# Editing a nanobody against an AcrR-family regulator

The target was an AcrR-family transcriptional regulator from Pseudonocardiaceae, possibly one domain of the full protein. Its site was a largely helical surface with adjoining loops, mixing nonpolar and charged side chains. All structures and the effects of all edits were inferred by computation, not measured.

Target sequence: MDARSQGLGRPREPDIDQRLLVATRELLAEVGYARLTVDAVAGRAGAGKAAIYRRYASRTELIYAALFADPALLHRADVVDTGSLAGDLSAEAADLLALFGDPVAQAAVPGLLVDLAADSAFAERARDVYVGANLADYAEYLRRERARRGVHRLGPGDDPRLLHAVLAGTVYAWVGMLRWEPQADLAERLGVLVAAGVTAGPATPIPDELR

Starting nanobody: QVQLQESGGGLVQAGGSLRLSCAASGNISSILVTGWYRQAPGKERELVASISILDKTRYADSVKGRFTISRDNAKNTVYLQMNSLKPEDTAVYYCAALTISGFLRGGAGRSGYDYWGQGTQVTVSS

Co-folded model of the target and the binder:
């Protein structure tokens, strides 16, 4: 009999994939993005660098995976539907506050943004899917509001890219860059503010014969 | 490639319990998040619960306190323990997995799960 059969019934140890992501998250908290190395992650996880590179093409990919291994930071499975643009945008702002206020995200996001700018292949992949998913959500919020009002356009702010940039940029500035405490109603205030901006100015009505 | 096989569905009276299992095979080391979704007739598929490789969990509000998701790494299986079942829980339950490679292609968005099981029927009688 080999030594492995003597281990039956003992508590299971975490697998190497879990150990790699846990070590990455721990090291981000301890030494920060810039000082985190693949060597240090491998050592903490009880693995070799080869195990990391079999799974991740780069340090940047490893950190990106470690950040989003928390389901609370992933996009919703469902498109939010609160019955109003302001409500829908408030829910998006709340999700952005959860993301950018997360301690691991605060440790990683500034460095990830710099590294993604330098790595065009990975950065393009990450931007395409992340932006596409966000834009699809905002496009649906705008489509529903256009339908409720009977218009082709709500006004100059009827632009999914603009909505994403205003909400994400403002939330990141508040909690990520400036480290200001979010007010209890900040998400609601942002949703109301941005929704009002979207509907300001001339709209384009849908002709009755096309409704 | 990852394959997911659900089991444990069936007919149960309201107030009863069921435990669903999702067994994974193939390139299972790549799985980042496993989720349970459900779809009732005439309704859209909705997230019920998910668990990550870090054992972090998420639940739909409608099931919090009644359902528990867990995983057993030795068996490569994720469980959904469903207690205090209601007729409203009647649906086809699907297991889904998000892999590291699908995630790194930017699969963190809506319906970004790479692999889906065939589904198992849960019917809760009044």
């Amino acid at each position: 009999m080999d030594a492995r059969s003597q281990g039956l019934g003992r508590p299971r140890e975490p697998d190497i994939d879990q150990r790699l992501l846990v070590a990455t998250r721990e090291l981000l908290a301890e030494v920060g993005y810039a000082r985190l190395t693949v060597d240090a992650v491998a050592g903490r996880a009880g693995a070799g660098k080869a195990a990391i590179y079999r799974r991740y093409a780069s340090r940047t990919e490893l950190i990106y995976a470690a950040l989003f291994a928390d389901p609370a930071l992933l996009h919703r499975a469902d498109v939010v539907d609160t019955g109003s643009l302001a409500g829908d945008l408030s829910a998006e702002a709340a999700d952005l506050l959860a993301l950018f206020g997360d301690p691991v995200a605060q440790a990683a996001v500034p460095g990830l943004l710099v590294d993604l700018a330098a790595d065009s292949a990975f950065a393009e992949r990450a931007r395409d899917v992340y932006v596409g998913a966000n834009l699809a959500d905002y496009a649906e919020y705008l489509r529903r509001e256009r339908a409720r009002r009977g218009v082709h356009r709500l006004g100059p702010g009827d632009d999914p890219r603009l909505l994403h940039a205003v909400l994400a940029g403002t939330v990141y500035a508040w909690v990520g860059m400036l480290r200001w405490e979010p007010q209890a109603d900040l998400a609601e205030r942002l949703g109301v503010l941005v929704a009002a901006g979207v509907t300001a100015g001339p709209a384009t009505p849908i002709p009755d014969e096309l409704r | 490639q990852v394959q997911l096989q659900e089991s444990g569905g069936g007919l149960v009276q309201a107030g009863g319990s069921l435990r669903l299992s999702c067994a994974a095979s193939g390139n299972i080391s790549s799985i980042l998040v496993t989720g349970w979704y459900r779809q009732a007739p005439g309704k859209e598929r909705e997230l019920v619960a998910s668990i990550s490789i870090l054992d972090k969990t998420r639940y739909a509000d409608s099931v919090k306190g009644r359902f528990t998701i867990s995983r057993d790494n030795a068996k490569n299986t994720v469980y959904l323990q469903m207690n205090s079942l209601k007729p409203e829980d009647t649906a086809v339950y699907y297991c889904a997995a998000l892999t590291i490679s699908g995630f790194l292609r930017g699969g963190a968005g809506r319906s970004g799960y790479d692999y889906w099981g065939q589904g198992t029927q849960v019917t809760v009688s009044s």

Residues are numbered sequentially along each chain, not by an antibody scheme, and all edits were to the binder. Initially its CDR2 loop lay against target Asp17, Gln18, Leu21 and Pro71, while CDR3 reached target Phe68, Leu74 and Phe122. This design was the first running best.

1. The first variant combined I53K and L54F in CDR2 with L104G and A108Y in CDR3. It was predicted to bind far more weakly than the running best. Binder Ile53 and Leu54 had shared a patch around target Leu21, and Leu104 had rested on target Phe122. Added charge, added bulk or the missing leucine could each have hurt, but the variant could not be placed reliably on the target.

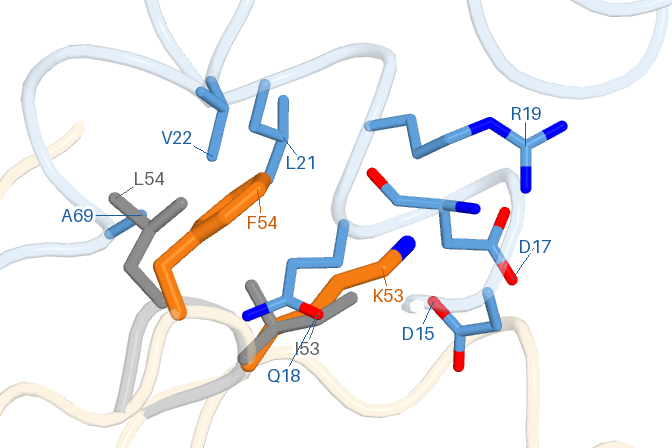
L54F and I53K overlaid on the earlier pose near target Gln18, Leu21 and Val22, with old side chains gray, new ones orange and target residues blue. Throughout, dashed lines are the polar contacts of just the one model drawn; a bond that most other predictions lack is treated as absent in the text.

2. V33L in CDR1, with I100L and A108G in CDR3, was a predicted gain for binding. Valine had only grazed target Leu74, whereas the longer Leu33 lay against target Pro71 and Leu74. Leu100 reached target Arg55 and Tyr56, where isoleucine had found no steady partner. The pose shifted, and binder Arg58 gained a salt bridge to target Asp95. Better nonpolar fit plausibly helped, although no edit was isolated. All three were carried forward.

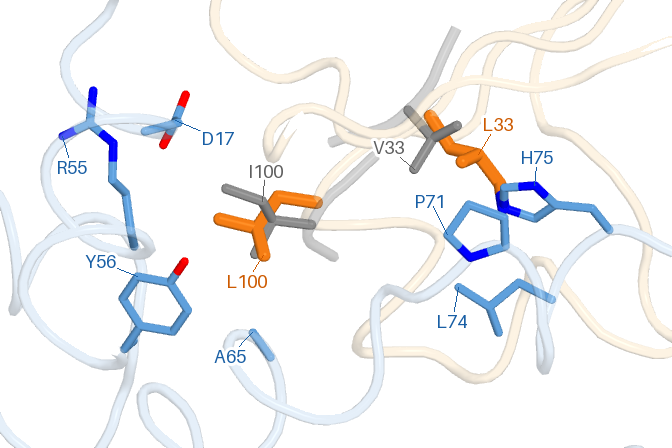
I100L and V33L beside target Arg55, Tyr56, Pro71 and Leu74.

3. In the L32Q, L100H, L104W and R110K variant, the predicted interaction was greatly weakened. Binder Leu32 had covered target Ala69, and Leu100 had met target Tyr56, so polar replacements may have suited these places poorly. No dependable pose emerged to test that reading.

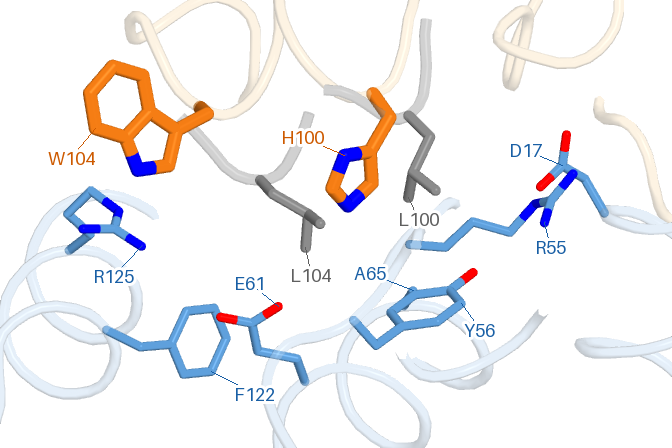
L104W and L100H overlaid on the earlier pose near target Arg55, Tyr56 and Phe122.

4. Next came L100W, G102S and G108P, all in CDR3. This binder was expected to bind far more weakly than the running best. Trp100 spread across target Tyr56, Glu61, Tyr64, Ala65 and Phe122, but binder Phe103 lost target Ala65 and Ala69, and the bridge to target Asp95 disappeared. The large ring may have gained contacts at its neighbor's expense, and proline may have constrained the loop.

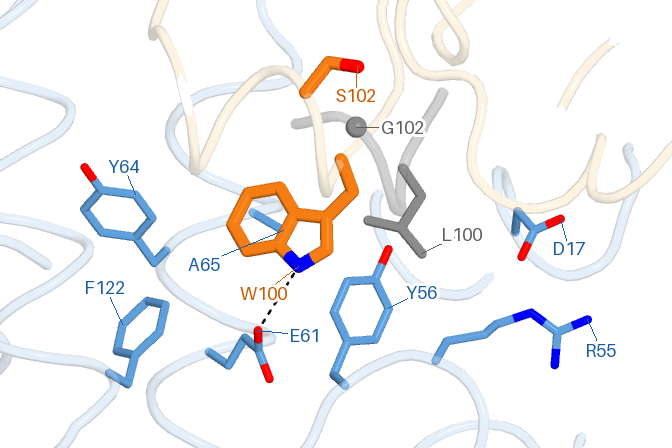
L100W and G102S with target Tyr56, Glu61, Tyr64 and Phe122.

5. I53V, K56R and R110I together were a large predicted loss for binding. The first two were conservative CDR2 changes, at residues that had engaged target Gln18 and Asp70, respectively. The third removed a CDR3 charge beside target Ala136. With no trustworthy pose, the cause remained unresolved.

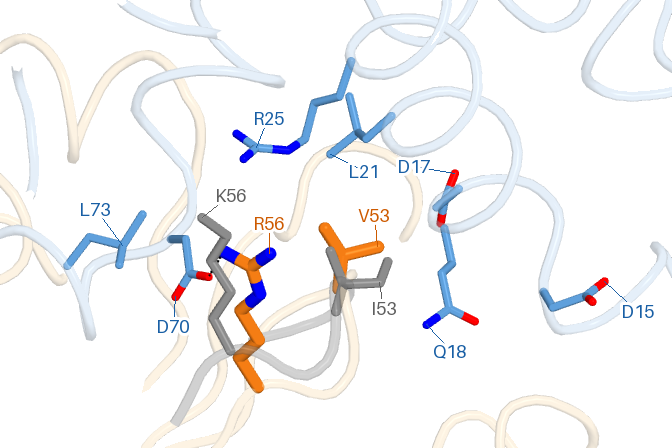
K56R and I53V near target Gln18, Arg25 and Asp70.

6. With R58K, L100Y and R110S, the modelled interaction was much weakened. Binder Lys58 kept the salt bridge to target Asp95, but lacked arginine's packing on target Pro71 and its hydrogen bond to the Ala72 backbone. Tyr100 gained a hydrogen bond to target Glu61, while Ser110 had no steady partner. Charge alone seemed not to reproduce what arginine's broad guanidinium group did at position 58.

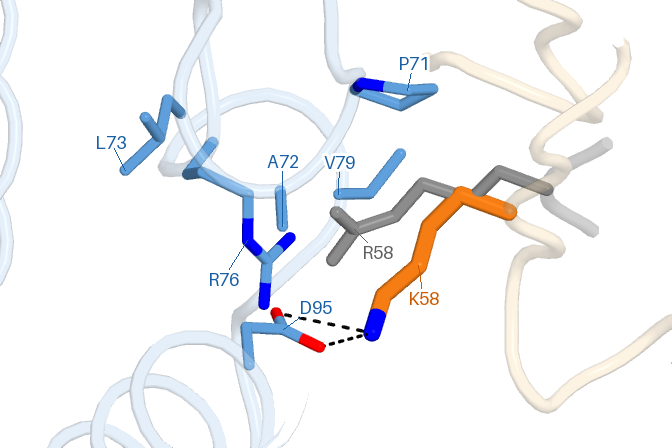
R58K beside target Pro71, Ala72 and Asp95.

7. K56Y, F103M and G109V were evaluated together. This binder was predicted to bind more weakly than the running best. Tyr56 of the binder lay against target Asp70 but could not form lysine's salt bridge. Phe103 had spanned target Tyr64, Ala65, Phe68, Ala69 and Leu74, whereas methionine retained only Tyr64 in a shifted pose. New packing of Val109 on target Leu74 apparently did not compensate.

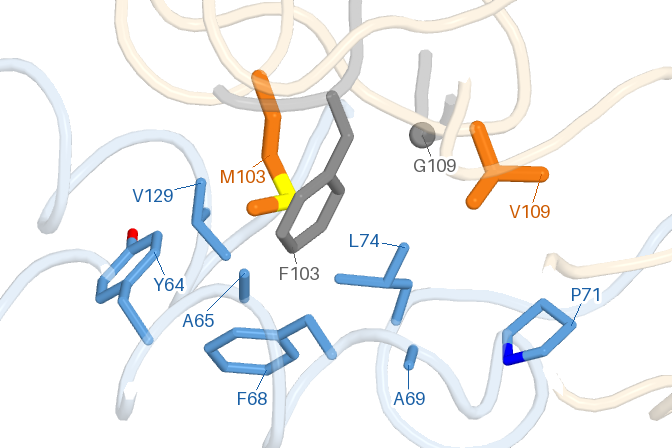
F103M and G109V with target Tyr64, Phe68 and Leu74.

8. The combination of L32W, F103Y and R110N was a large computed loss for binding. Binder Trp32 covered target Ala65, Phe68 and Ala69, all of which Tyr103 gave up, suggesting that the rings competed for one nonpolar patch. Asn110 formed a hydrogen bond to target Asp137, but the pose moved and binder Arg58 lost its bonds to target Ala72 and Asp95.

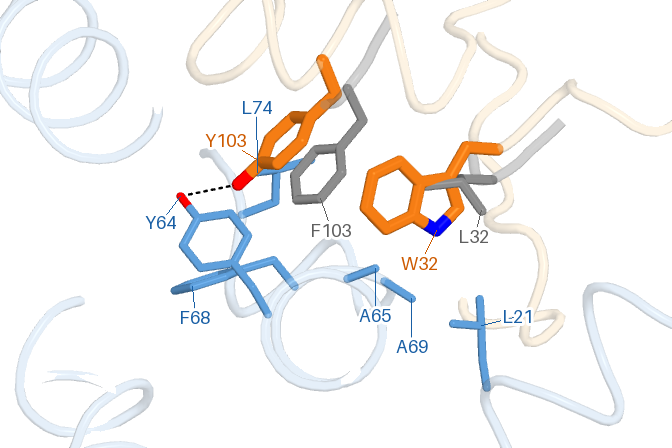
F103Y and L32W beside target Ala65, Phe68 and Ala69.

9. In the I53K, T57V and R110W variant, the predicted interaction was sharply weakened. Binder Lys53 kept the backbone hydrogen bond to target Gln18, while Val57 and Trp110 made no lasting contact. The pose shifted, breaking the salt bridges from binder Lys56 and Arg58 to target Asp70 and Asp95. The damage thus seemed to extend beyond the edited positions.

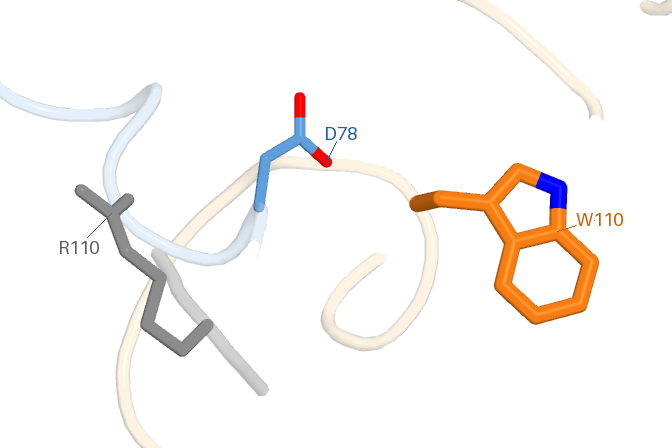
R110W near target Asp78, with the old binder overlaid on the new pose.

10. Another variant carried I53D, F103G, L104Y and G108Y. It was expected to bind far more weakly than the running best. Its pose was uncertain, but two liabilities were plausible. Asp53 put a negative charge where isoleucine had touched target Asp17, and Gly103 removed the ring that had covered the patch around target Tyr64.

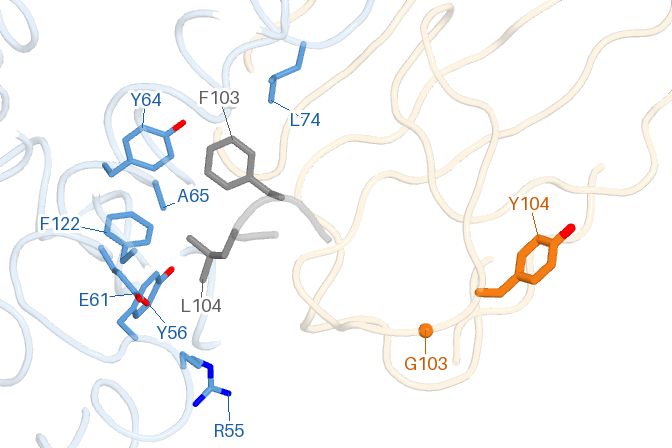
F103G and L104Y overlaid on the earlier pose near target Tyr64, Leu74 and Phe122.

11. T57F, L104Q and G109L amounted to a large predicted loss for binding. All replaced residues that had only brushed the target. Gln104 gained a hydrogen bond to the target Arg55 backbone, Leu109 met target Ala133, and Phe57 found no partner. Binder Arg58 lost its bond to target Ala72 and Phe103 left target Ala69, but these changes hardly explained so large a decline.

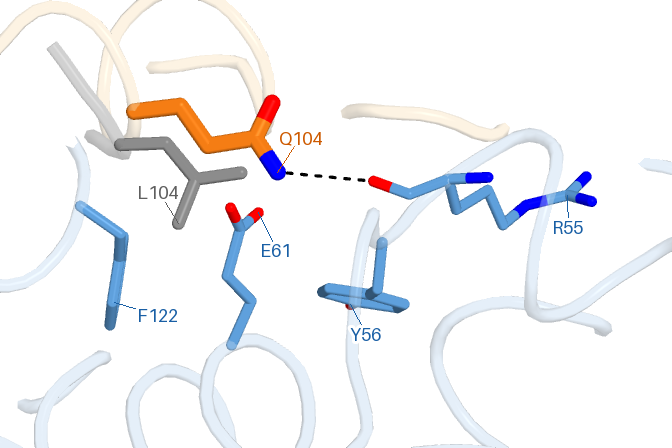
L104Q beside target Arg55, Tyr56, Glu61 and Phe122.

12. With the CDR3 edits L104W, G107M and Y113N, the computed interaction was greatly weakened. The original residues had made only glancing contacts, including target Phe122, Leu74 and His75, respectively. Added bulk or the loss of a flexible glycine might have disturbed the loop, but no reliable pose was available.

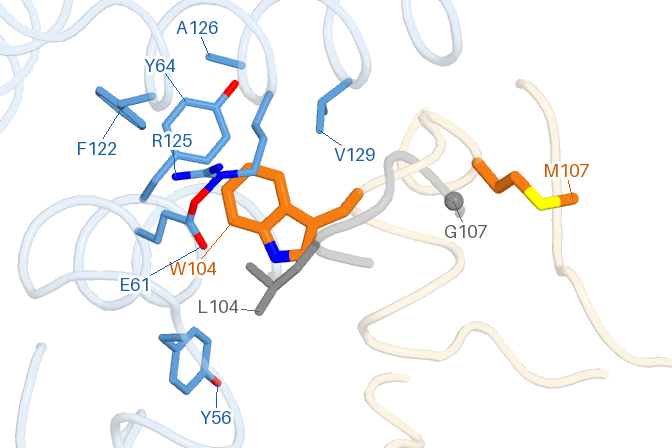
L104W and G107M near target Tyr64, Phe122 and Val129.

13. I53V was then evaluated with G102S, G106R and Y113M. This binder was predicted to bind more strongly than the running best. Val53 preserved isoleucine's contacts with target Asp17 and Gln18, and the three new CDR3 residues touched the target lightly or not at all. Elsewhere, binder Ser52 and Arg105 gained hydrogen bonds to target Ala69 and Arg125, although Arg58 lost its bond to target Ala72. The benefit may therefore have been indirect. All four edits were kept, and since I53V and G102S had each appeared in a weaker variant, their company evidently mattered.

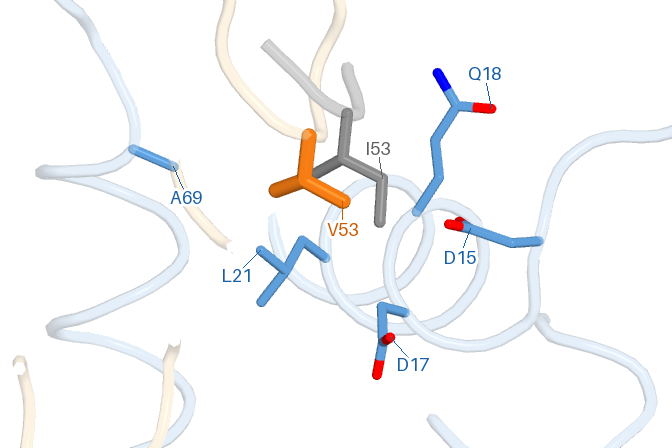
I53V beside target Asp17, Gln18 and Leu21.

14. L33F, K56H, R105G and R110T were a large predicted loss for binding. In the new running best, binder Arg110 formed salt bridges with target Glu92 and Asp137, and Lys56 formed one with target Asp70. Threonine and mostly neutral histidine would be poor substitutes, and Phe33 might have crowded target Leu74. The variant had no credible pose to confirm this.

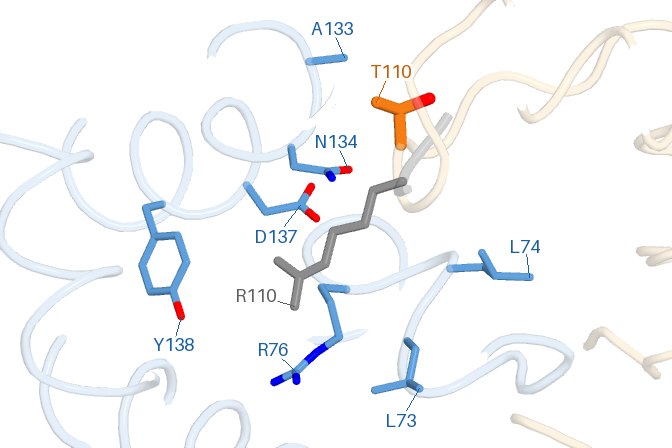
R110T overlaid on the earlier pose near target Leu74, Asn134 and Asp137.

15. In the S52I, R58W and R106E variant, the modelled interaction was much weakened. Binder Ile52 packed along target Ala69 to Pro71 but lacked the hydroxyl that had bonded to the Ala69 backbone. Trp58 still covered target Pro71 and Ala72 but could not pair with Asp95, and Glu106 remained peripheral. Extra nonpolar surface appeared to be a poor trade for specific polar bonds.

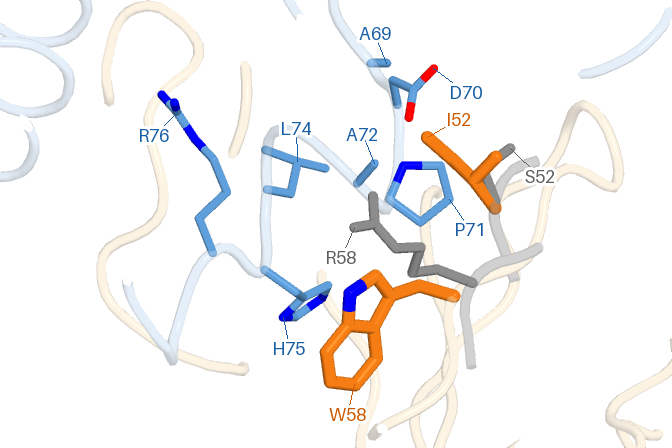
R58W and S52I with target Ala69, Pro71 and Ala72.

16. A further variant combined K56R, L100I and R110I. It was expected to bind far more weakly than the running best, and its placement was unreliable. Position 100 reverted from the leucine that touched target Tyr56, and Ile110 offered no charge to target Glu92 or Asp137. K56R and R110I had also appeared together in variant 5, so their effects could not be separated.

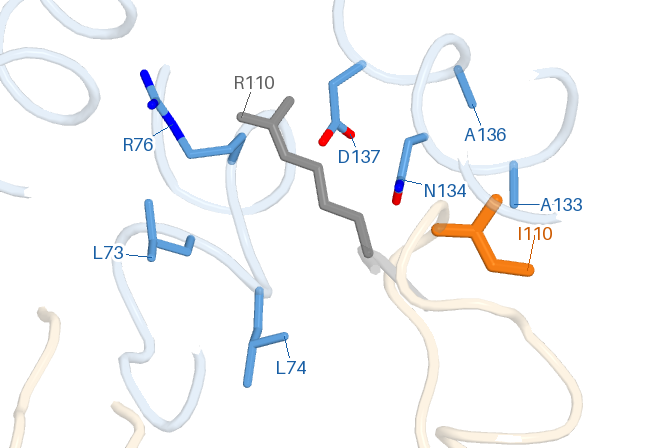
R110I overlaid on the earlier pose near target Leu73, Leu74 and Asp137.

17. S30D in CDR1, with S50R and D55E in CDR2, was a large computed loss for binding. Binder Ser30 had hydrogen-bonded to target Asp17, which aspartate would probably repel. Glu55 lengthened a side chain that had bonded to target Gln18, and Arg50 added bulk near target Pro71 and His75. No convincing pose distinguished these possibilities.

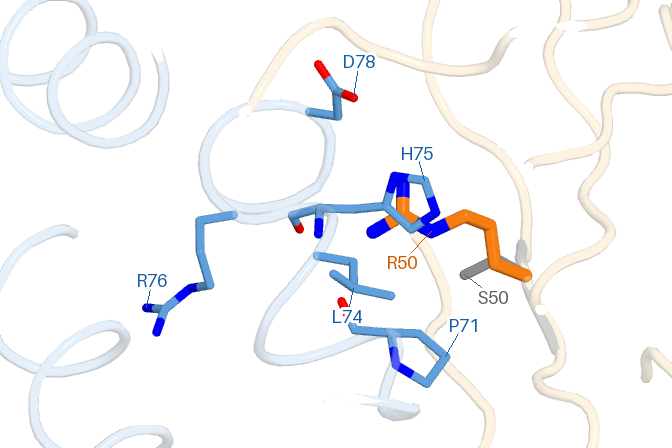
S50R overlaid on the earlier pose near target Pro71, His75 and Arg76.

18. With S30N, V53S, T99S and R110E, the predicted interaction was greatly weakened. Binder Glu110 reversed the charge that had paired with target Glu92 and Asp137, making repulsion a likely contributor. Ser53 also offered less surface to target Asp17 and Gln18. Again, the complex could not be modelled with confidence.

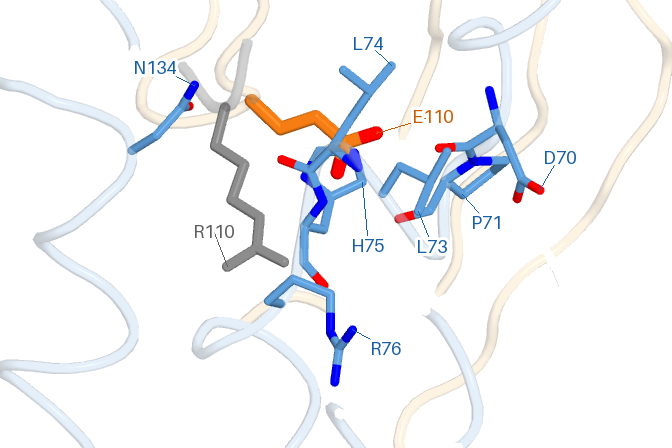
R110E overlaid on the earlier pose near target Leu73, Leu74 and Arg76.

Variant 13 was the best design overall, carrying V33L, I53V, I100L, G102S, G106R, A108G and Y113M. Its interface was confidently modelled, and it was predicted to bind far more strongly than the starting nanobody.

Final sequence: QVQLQESGGGLVQAGGSLRLSCAASGNISSILLTGWYRQAPGKERELVASISVLDKTRYADSVKGRFTISRDNAKNTVYLQMNSLKPEDTAVYYCAALTLSSFLRRGGGRSGMDYWGQGTQVTVSS

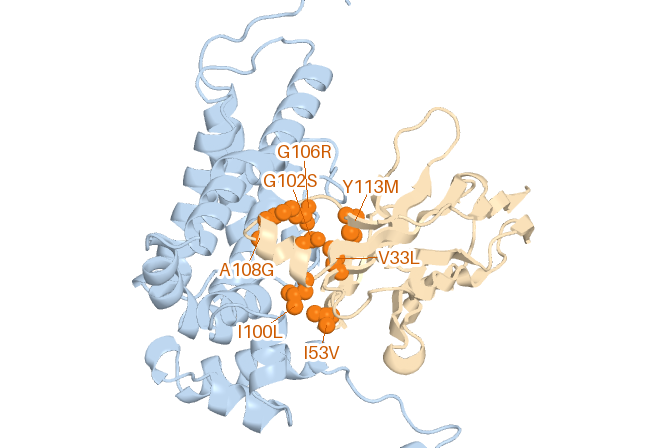
The final complex, with the target pale blue, the binder pale orange and side chains that differ from the start as orange spheres.

Because edits always came in groups, the preferences at single positions remain inferences. The predictions favored moderately sized nonpolar side chains on the binder: Leu32 and Leu33 around target Ala69, Pro71 and Leu74, Val53 and Leu54 beside target Gln18 and Leu21, and Leu100 and Leu104 near target Tyr56. They also favored the Phe103 ring against target Tyr64 and Leu74.

Around this packing, they favored positive charges facing the target's acids: Lys56 for Asp70, Arg58 for Asp95, and Arg110 for Glu92 and Asp137. Every variant that replaced Arg110 fared far worse. Small polar binder residues completed the interface, with Ser30, Ser52 and Asp55 bonding to target Asp17, Ala69 and Gln18, respectively. The changes to avoid, on these predictions, were larger rings in place of the packing leucines, negative charges beside the target's acids, and the exchange of a salt bridge or hydrogen bond for bulk.